Substitutions in an antibody against a viral helix-turn-helix protein

The target, a putative DNA-binding helix-turn-helix protein from a viral metagenome: MKRRNDMDVCADILRTVKEKGGAKKTHLVYGANLNFKMVNRYMKRLLIAGLVVHEAGHGSRDRGLYNITEEGETYLKRYMDATDMLGPMVEVSA

The starting antibody Fv, numbered sequentially along each chain: VH: QVQLVQSGAEVKKPGSSVKVSCKASGGIFRYDVISWVRQAPGQGLEWMGGINVNLGIANYAQKFQGRVTITADESTSTAYMELSSLRSEDTAVYYCARLDDDILSLAFWGQGTLVTVSS VL: DIQMTQSPSSLSASVGDRVTITCRASQSVDDNLNWYQQKPGKAPKLLIYAADSLQSGVPSRFSGSGSGTDFTLTISSLQPEDFATYYCQQDLQVPNTFGQGTKVEIK

Here is the predicted structure of the unmutated complex.
């Protein structure tokens, strides 16, 4: 697939947050292959949906961490179950 | 089109409670995120709290914790804000505002409800 | 809580002037910064979201810039309908605090 859809990106972010046991935005840039502006928009969507939480840092320069919620883990499970039903997709050469 | 229509103005005595309604149309209410913002006469905007209808979770500014209750009724597509133990400084216009799913910011606002607290 | 401080609290300007309003957050809000316009007796109207993105239906003379703690709303050529009070708001974390407002008045 040449481009991920929003659900694919959200799943990559949640997987990264879960694997790190709490993630900074820079972890998401590398772990989910996003630029900083995309990270900001997707994290806002995930926060609003209750799939992640932001835990404030200590002091003005510590931006804190993002953690996955129980609802976020449910999203990942449902995403992977749905994706597995489709199986591998192979494009036909012209 | 998204519309938010609020209940009418109220005059209340100190110590009483007020419950303002906000009826949403033009979307799927279950997925709404609705905030309540007030504005005292001649003053700025003050965020009071909000509700994620789908999750059933409400959050409040610390200033209002214990006095404000925000709820939603999916069957009527209506959010409510109840403020108790009213004081004269609670005299304000109370707005509901709805999050736009695409931009993730409060793009849709009700017309406002004036609540006057006087003895 | 994140405090939002606007500057100036009021200004006087003429039609055609370039107007600049600043907003400072007490801690980083990344790009989670909105600008609203409010006219007397009316609900606020969203102008700018995500610090620099123009809301649909808002004239292109409005623009936003900044990230982190320092943000700017600019009106490139003030029009008669732009005399209003402007508010910034952070929506990174609850409570989603507003700045105190900036009143733009006719000179």

The site centred on the target helix carrying Asn40, Arg41, Lys44, Arg45 and Ile48. Heavy-chain loops lay against this helix, while light-chain aspartates paired with target Lys25, Lys37, Lys44 and Arg63. Every structure and effect described here came from computation, not measurement.

The first trial made light-chain D30L, D52F and L92Q. Asp30 had formed salt bridges with target Lys25 and Arg63, Asp52 had paired with Lys37, and Leu92 had grazed Tyr66. The takeaway was that predicted binding deteriorated. No reliable pose emerged, possibly because two acids facing a basic surface were gone.

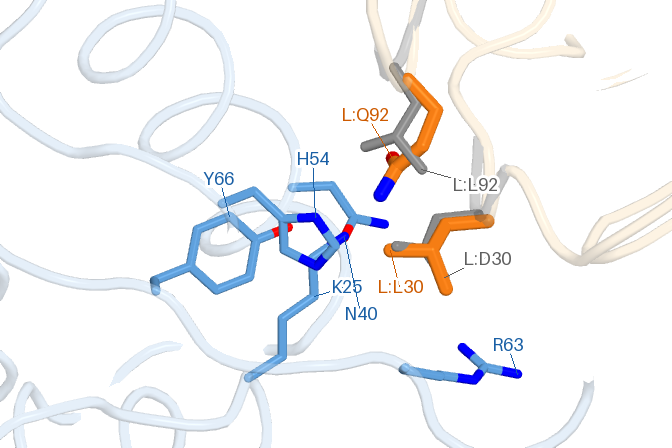
Light-chain D30L and L92Q are overlaid on the earlier pose near target Lys25, Arg63 and Tyr66, with old side chains gray, new ones orange and target residues blue. Here and below, any dashes link polar atoms that lie close in one sampled model; a bond that most other predictions lack is treated as absent in the text.

Heavy-chain L55Y came with light-chain D30S and D31F. Leu55 had brushed target Ala49 and Gly50, Asp30 had held its salt bridges, and Asp31 had rested on Asn40. Versus the starting design, the variant was predicted to bind worse. Its placement was uncertain, and lost negative charge was again a possible cause.

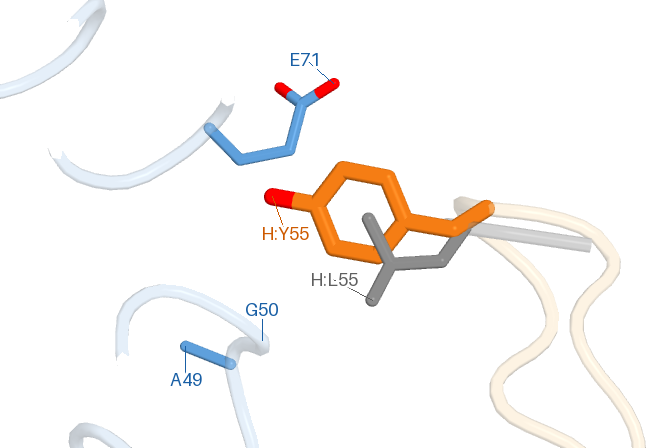
Heavy-chain L55Y is overlaid near target Ala49, Gly50 and Glu71.

Next were heavy-chain N52R and L104K with light-chain D30E, at the same bridging aspartate. Asn52 had hydrogen-bonded to the target's Ile48 backbone, and Leu104 had lain against Lys44, Arg45 and Ile48. For this variant, predicted affinity declined. No pose was dependable, but a lysine among those basic residues might have been repelled.

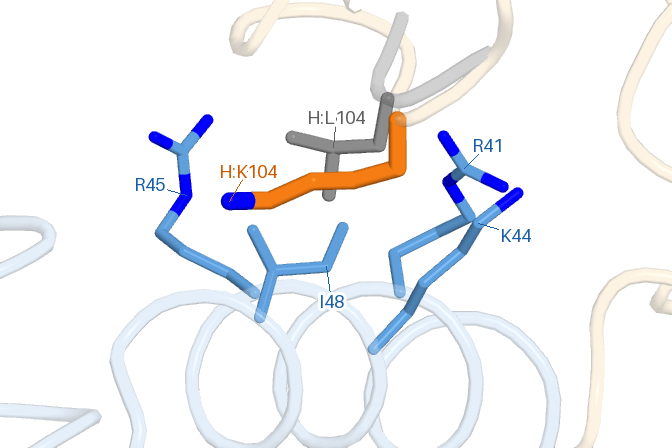
Heavy-chain L104K is overlaid near target Lys44, Arg45 and Ile48.

Heavy-chain I57K and L99V were tried with light-chain S28Y. Ile57 had lacked a stable partner, Leu99 had touched target Ile48, and Ser28 had skimmed Arg63. With these substitutions, binding was likely to be better, and all three were carried forward. Lys57 formed a salt bridge with Glu71, Val99 stayed on Ile48, and Tyr28 packed against Arg63 and hydrogen-bonded to it. These additions at opposite edges probably outweighed losses that included the bridge from light-chain Asp30 to Arg63.

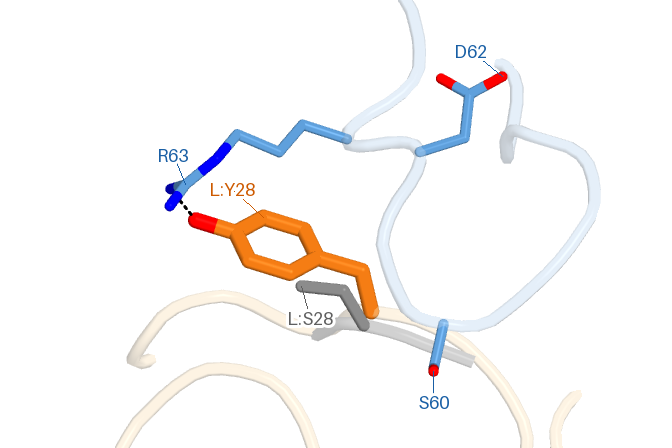
Light-chain S28Y is shown near target Asp62 and Arg63, with the old binder overlaid on the new pose.

Heavy-chain S105Q accompanied light-chain Y28I and N32S. Ser105 now only brushed target Lys44, Tyr28 held Arg63, and Asn32 hydrogen-bonded to Lys44. The upshot was that predicted binding deteriorated sharply. Without a trustworthy pose, the removal of side chains holding Arg63 and Lys44 was only a tentative explanation.

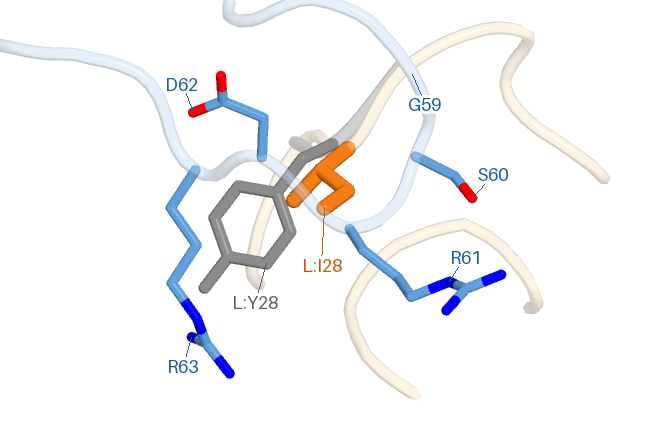
Light-chain Y28I is overlaid near target Ser60, Asp62 and Arg63.

Heavy-chain Y31K and N54L replaced residues with no lasting target contact. Against the best design so far, the variant was predicted to bind better, and both were kept. Neither new residue engaged the target, although heavy-chain Asp101 gained a salt bridge with Arg45. The contacts did not explain how the substitutions brought this about.

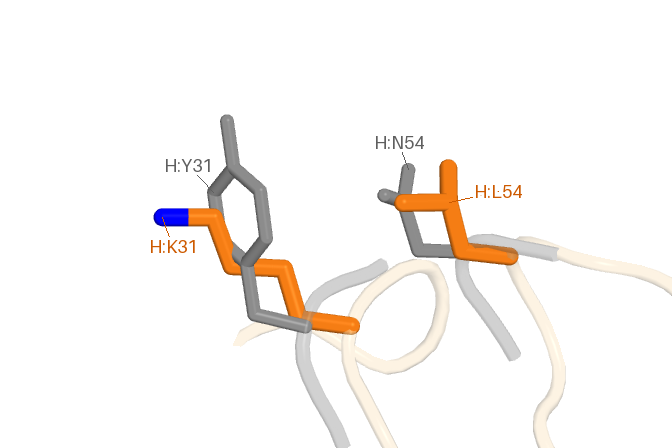
Heavy-chain Y31K and N54L are shown with no target residue close enough to draw.

Heavy-chain V33F was paired with light-chain L92R. Val33 had packed against target Ile48, and Leu92 by now against His54 and Tyr66. For this pair, predicted affinity fell steeply. Phe33 reached Ile48 and Ala49, and Arg92 hydrogen-bonded to His54 and Tyr66 but stopped packing on Tyr66. Light-chain Gln93 lost its hydrogen bond to His54, suggesting that the larger side chains disturbed the fit.

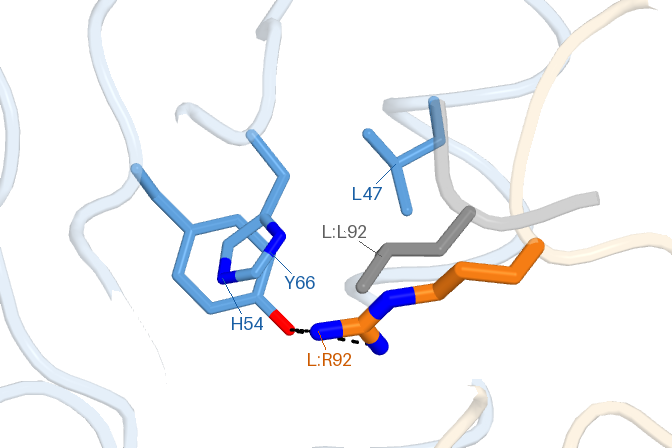
Light-chain L92R is shown near target Leu47, His54 and Tyr66.

Heavy-chain K57H and light-chain L92Y altered the partner of target Glu71 and the leucine on His54 and Tyr66. With both made, binding was expected to be much poorer. His57, usually uncharged, scarcely reached Glu71, while Tyr92 engaged His54 but left Tyr66 and cost Gln93 its hydrogen bond, or so the new pose suggested. Either substitution could have been responsible.

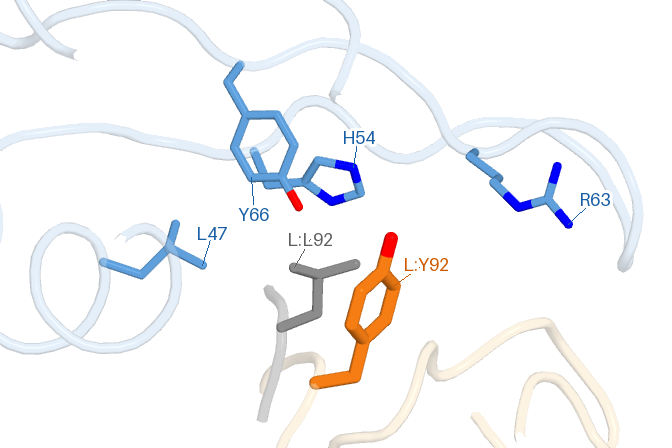
Light-chain L92Y is shown near target His54 and Tyr66.

Heavy-chain D102K joined light-chain N32Y and D52H. Asp102 had grazed target Arg41 and Arg45, Asn32 had hydrogen-bonded to Lys44, and Asp52 no longer had a steady partner. The takeaway was that predicted binding improved, so all three stayed. Tyr32 hydrogen-bonded to the Asn40 backbone and lay against Lys44 and Leu47, whereas Lys102 and His52 made no stable contact. A ring covering the nonpolar stem of Lys44 was a plausible, though unisolated, reason.

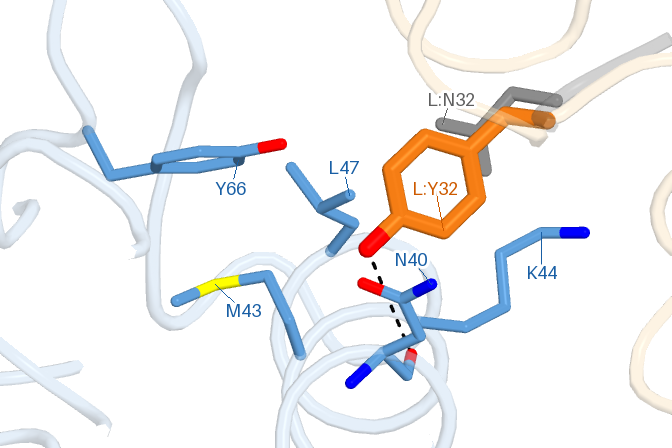
Light-chain N32Y is shown near target Asn40, Lys44 and Leu47.

Light-chain Y28F, Y32F and L92V removed the hydroxyls bonded to target Arg63 and Asn40 and shortened the leucine on His54 and Tyr66. Versus the best design so far, the variant was predicted to bind about equally well, and it was not adopted. All three residues kept their packing partners. The rings therefore seemed more important than the hydroxyls, although new hydrogen bonds nearby may have compensated.

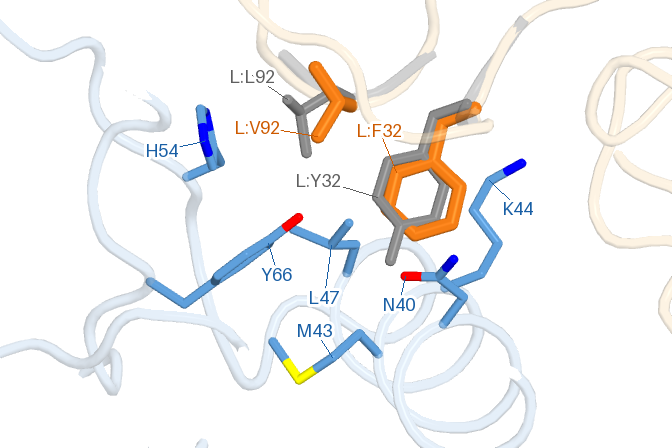
Light-chain Y32F and L92V are shown near target Lys44, Leu47, His54 and Tyr66.

Heavy-chain S105Y came with light-chain Q27T and Y32T. Ser105 had brushed target Lys44, Gln27 had skimmed Ala56 and Ser60, and Tyr32 had spanned Asn40, Lys44 and Leu47. For this variant, computed affinity declined. Tyr105 packed against Lys44, but neither threonine held the target, so the new ring apparently could not replace the lost one.

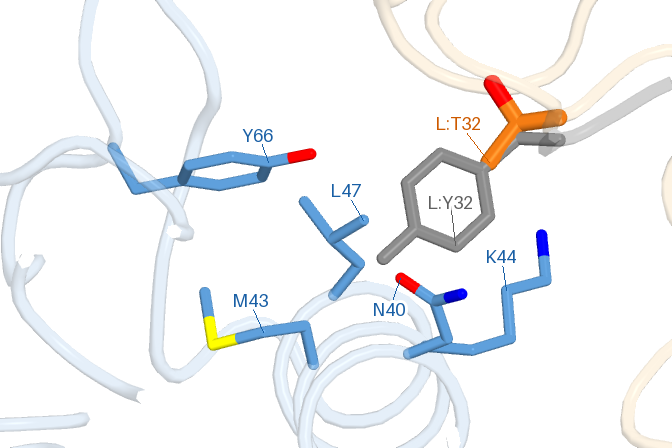
Light-chain Y32T is shown near target Asn40, Lys44 and Leu47.

Heavy-chain L55K and L104S were combined with light-chain L92I. These leucines had rested, respectively, on target Glu71, on Lys44 and Arg45, and on His54 and Tyr66. With these substitutions, binding was likely to be far poorer. Lys55 gained a salt bridge with Glu71, but Ser104 lost Arg45, Ile92 lost Tyr66, and heavy-chain Val99 left Ile48. Lost packing probably outweighed the added charge pair.

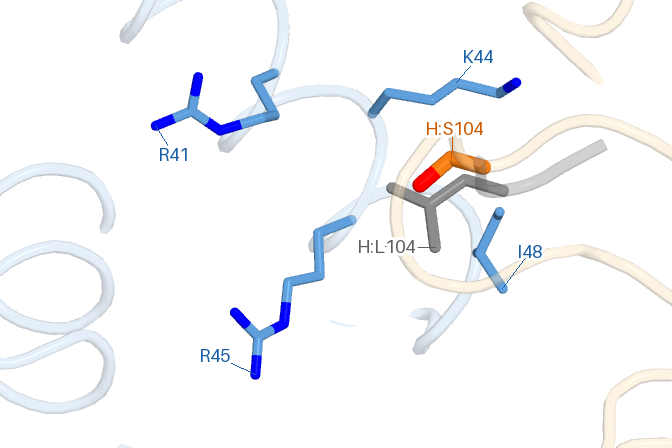
Heavy-chain L104S is shown near target Lys44, Arg45 and Ile48.

Heavy-chain L104W was tried with light-chain Y28D and Y32S. Leu104 had covered target Lys44 and Arg45, Tyr28 had held Arg63, and Tyr32 had spanned Asn40, Lys44 and Leu47. The upshot was that predicted binding deteriorated greatly. Trp104 additionally reached Arg41 and Ile48, but Asp28 formed no salt bridge, Ser32 hardly touched Lys44, and the heavy chain released Glu71. Both the missing rings and the tryptophan's bulk may have contributed.

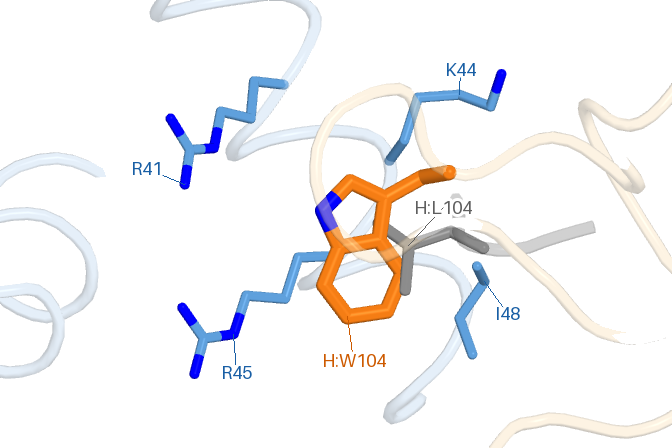
Heavy-chain L104W is shown near target Arg41, Lys44, Arg45 and Ile48.

Heavy-chain V99N accompanied light-chain Q27W and D30E. Val99 had touched target Ile48, Gln27 had skimmed Ala56 and Ser60, and Asp30 had paired with Lys25. Against the best design so far, the variant was predicted to bind worse. Glu30 kept its bridge and hydrogen-bonded to Tyr66, while Trp27 only grazed Gly57 and Gly59. Polar Asn99 was probably a poor match for Ile48, and heavy-chain Asp101 lost its bridge to Arg45.

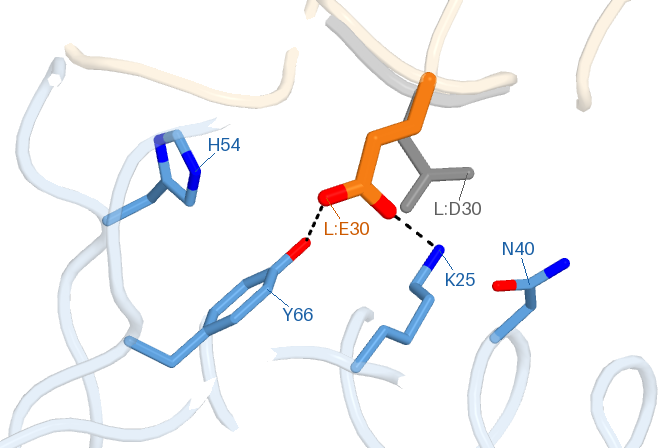
Light-chain D30E is shown near target Lys25 and Tyr66.

Light-chain Y28N and L92Y replaced the ring on target Arg63 and the leucine on His54 and Tyr66. For this pair, predicted affinity dropped sharply. Asn28 preserved the Arg63 contacts, but Tyr92 again missed Tyr66, and light-chain Gln93 again lost its bond to His54. The repetition suggested that tyrosine fitted position 92 badly.

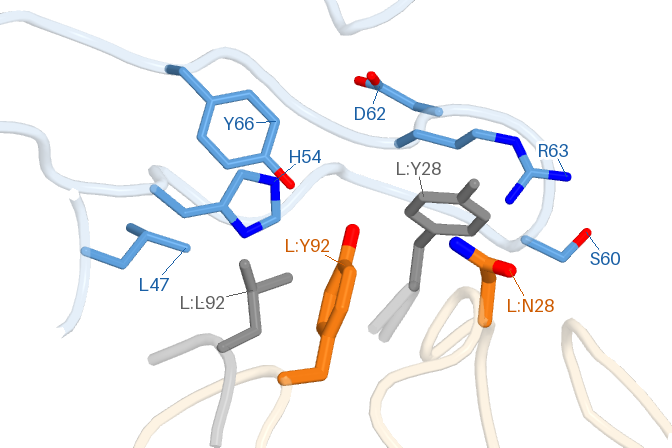
Light-chain Y28N and L92Y are shown near target His54, Arg63 and Tyr66.

Light-chain Y28S, Y32F and Q55D changed the tyrosine on target Arg63, the tyrosine on Asn40, Lys44 and Leu47, and a glutamine without a steady partner. With these made, binding was expected to be poorer. Ser28 still bonded to Arg63, Phe32 kept its packing, and Asp55 found no partner, while heavy-chain Lys57 lost its bridge to Glu71. Since Y32F had been tolerated earlier, suspicion fell on Y28S or Q55D.

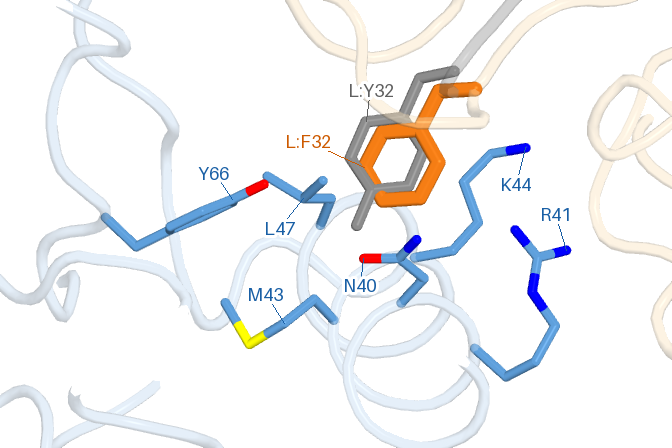
Light-chain Y32F is shown near target Asn40, Lys44 and Leu47.

Heavy-chain V33A came with light-chain Y32A and D91N. Val33 had touched target Ile48, Tyr32 had covered Lys44 and Leu47, and Asp91 had formed a salt bridge with Lys44. The takeaway was that predicted binding deteriorated severely. No credible pose was found, perhaps because Lys44 had lost both its aromatic cover and its countercharge.

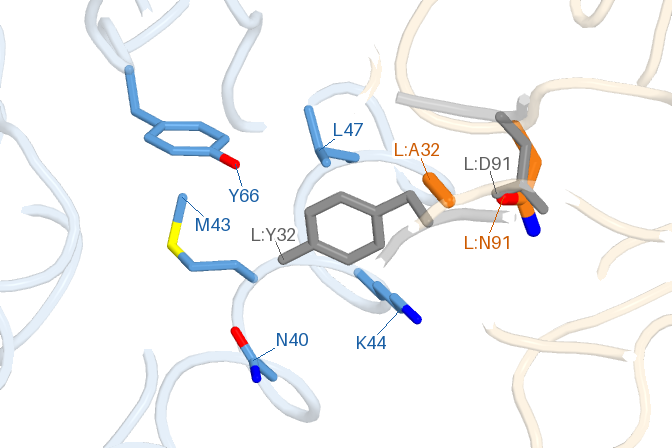
Light-chain Y32A and D91N are shown near target Asn40, Lys44 and Leu47.

Heavy-chain D101E joined light-chain D91S and L92K. Asp101 had paired with target Arg45, Asp91 with Lys44, and Leu92 had rested on His54 and Tyr66. Versus the best design so far, the variant was predicted to bind far worse. Its position was unresolved, though replacing an acid and adding a base near Lys44 could have caused repulsion.

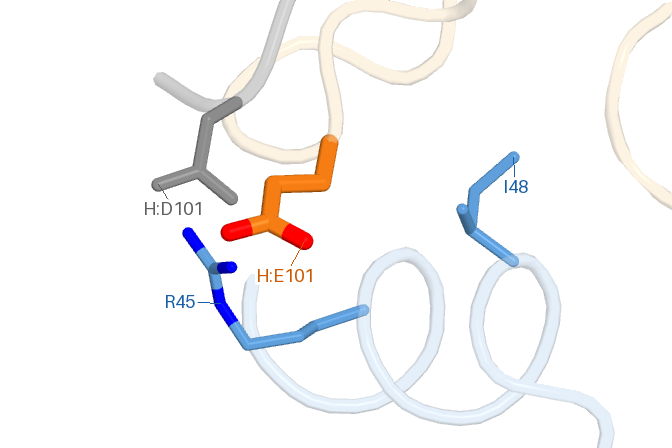
Heavy-chain D101E is overlaid near target Arg45 and Ile48.

The best design overall carried heavy-chain Y31K, N54L, I57K, L99V and D102K with light-chain S28Y, N32Y and D52H. It was predicted to bind far better than the start, with moderate confidence in the modelled interface.

Its sequence: VH: QVQLVQSGAEVKKPGSSVKVSCKASGGIFRKDVISWVRQAPGQGLEWMGGINVLLGKANYAQKFQGRVTITADESTSTAYMELSSLRSEDTAVYYCARVDDKILSLAFWGQGTLVTVSS VL: DIQMTQSPSSLSASVGDRVTITCRASQYVDDYLNWYQQKPGKAPKLLIYAAHSLQSGVPSRFSGSGSGTDFTLTISSLQPEDFATYYCQQDLQVPNTFGQGTKVEIK

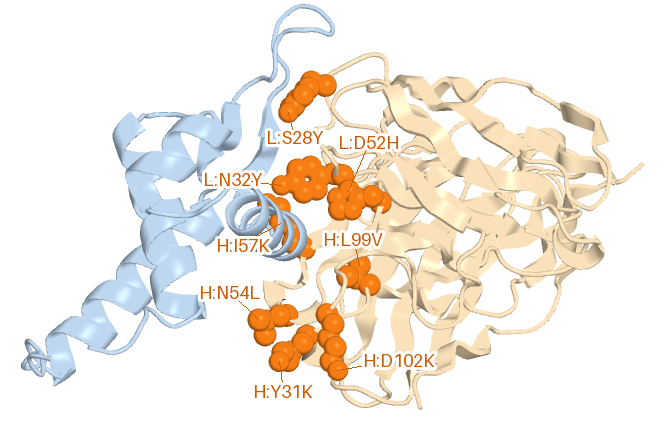
The final complex is shown with the target pale blue, the binder pale orange and side chains that differ from the start as orange spheres.

The predictions favored acids at light-chain 30 and 91 and heavy-chain 101, facing target Lys25, Lys44 and Arg45, and a lysine at heavy-chain 57, facing Glu71. They favored aromatic rings at light-chain 28, against Arg63, and 32, against Lys44 and Leu47. Modest nonpolar side chains suited heavy-chain 33 and 99 on Ile48 and heavy-chain 104 on Lys44 and Arg45, while light-chain 92 did best as leucine or valine touching both His54 and Tyr66. Because substitutions came in groups, each preference remained an inference. On that evidence, the things to avoid were neutralizing those acids, shrinking the rings, replacing heavy-chain Leu104, and putting bulky or polar residues at light-chain 92.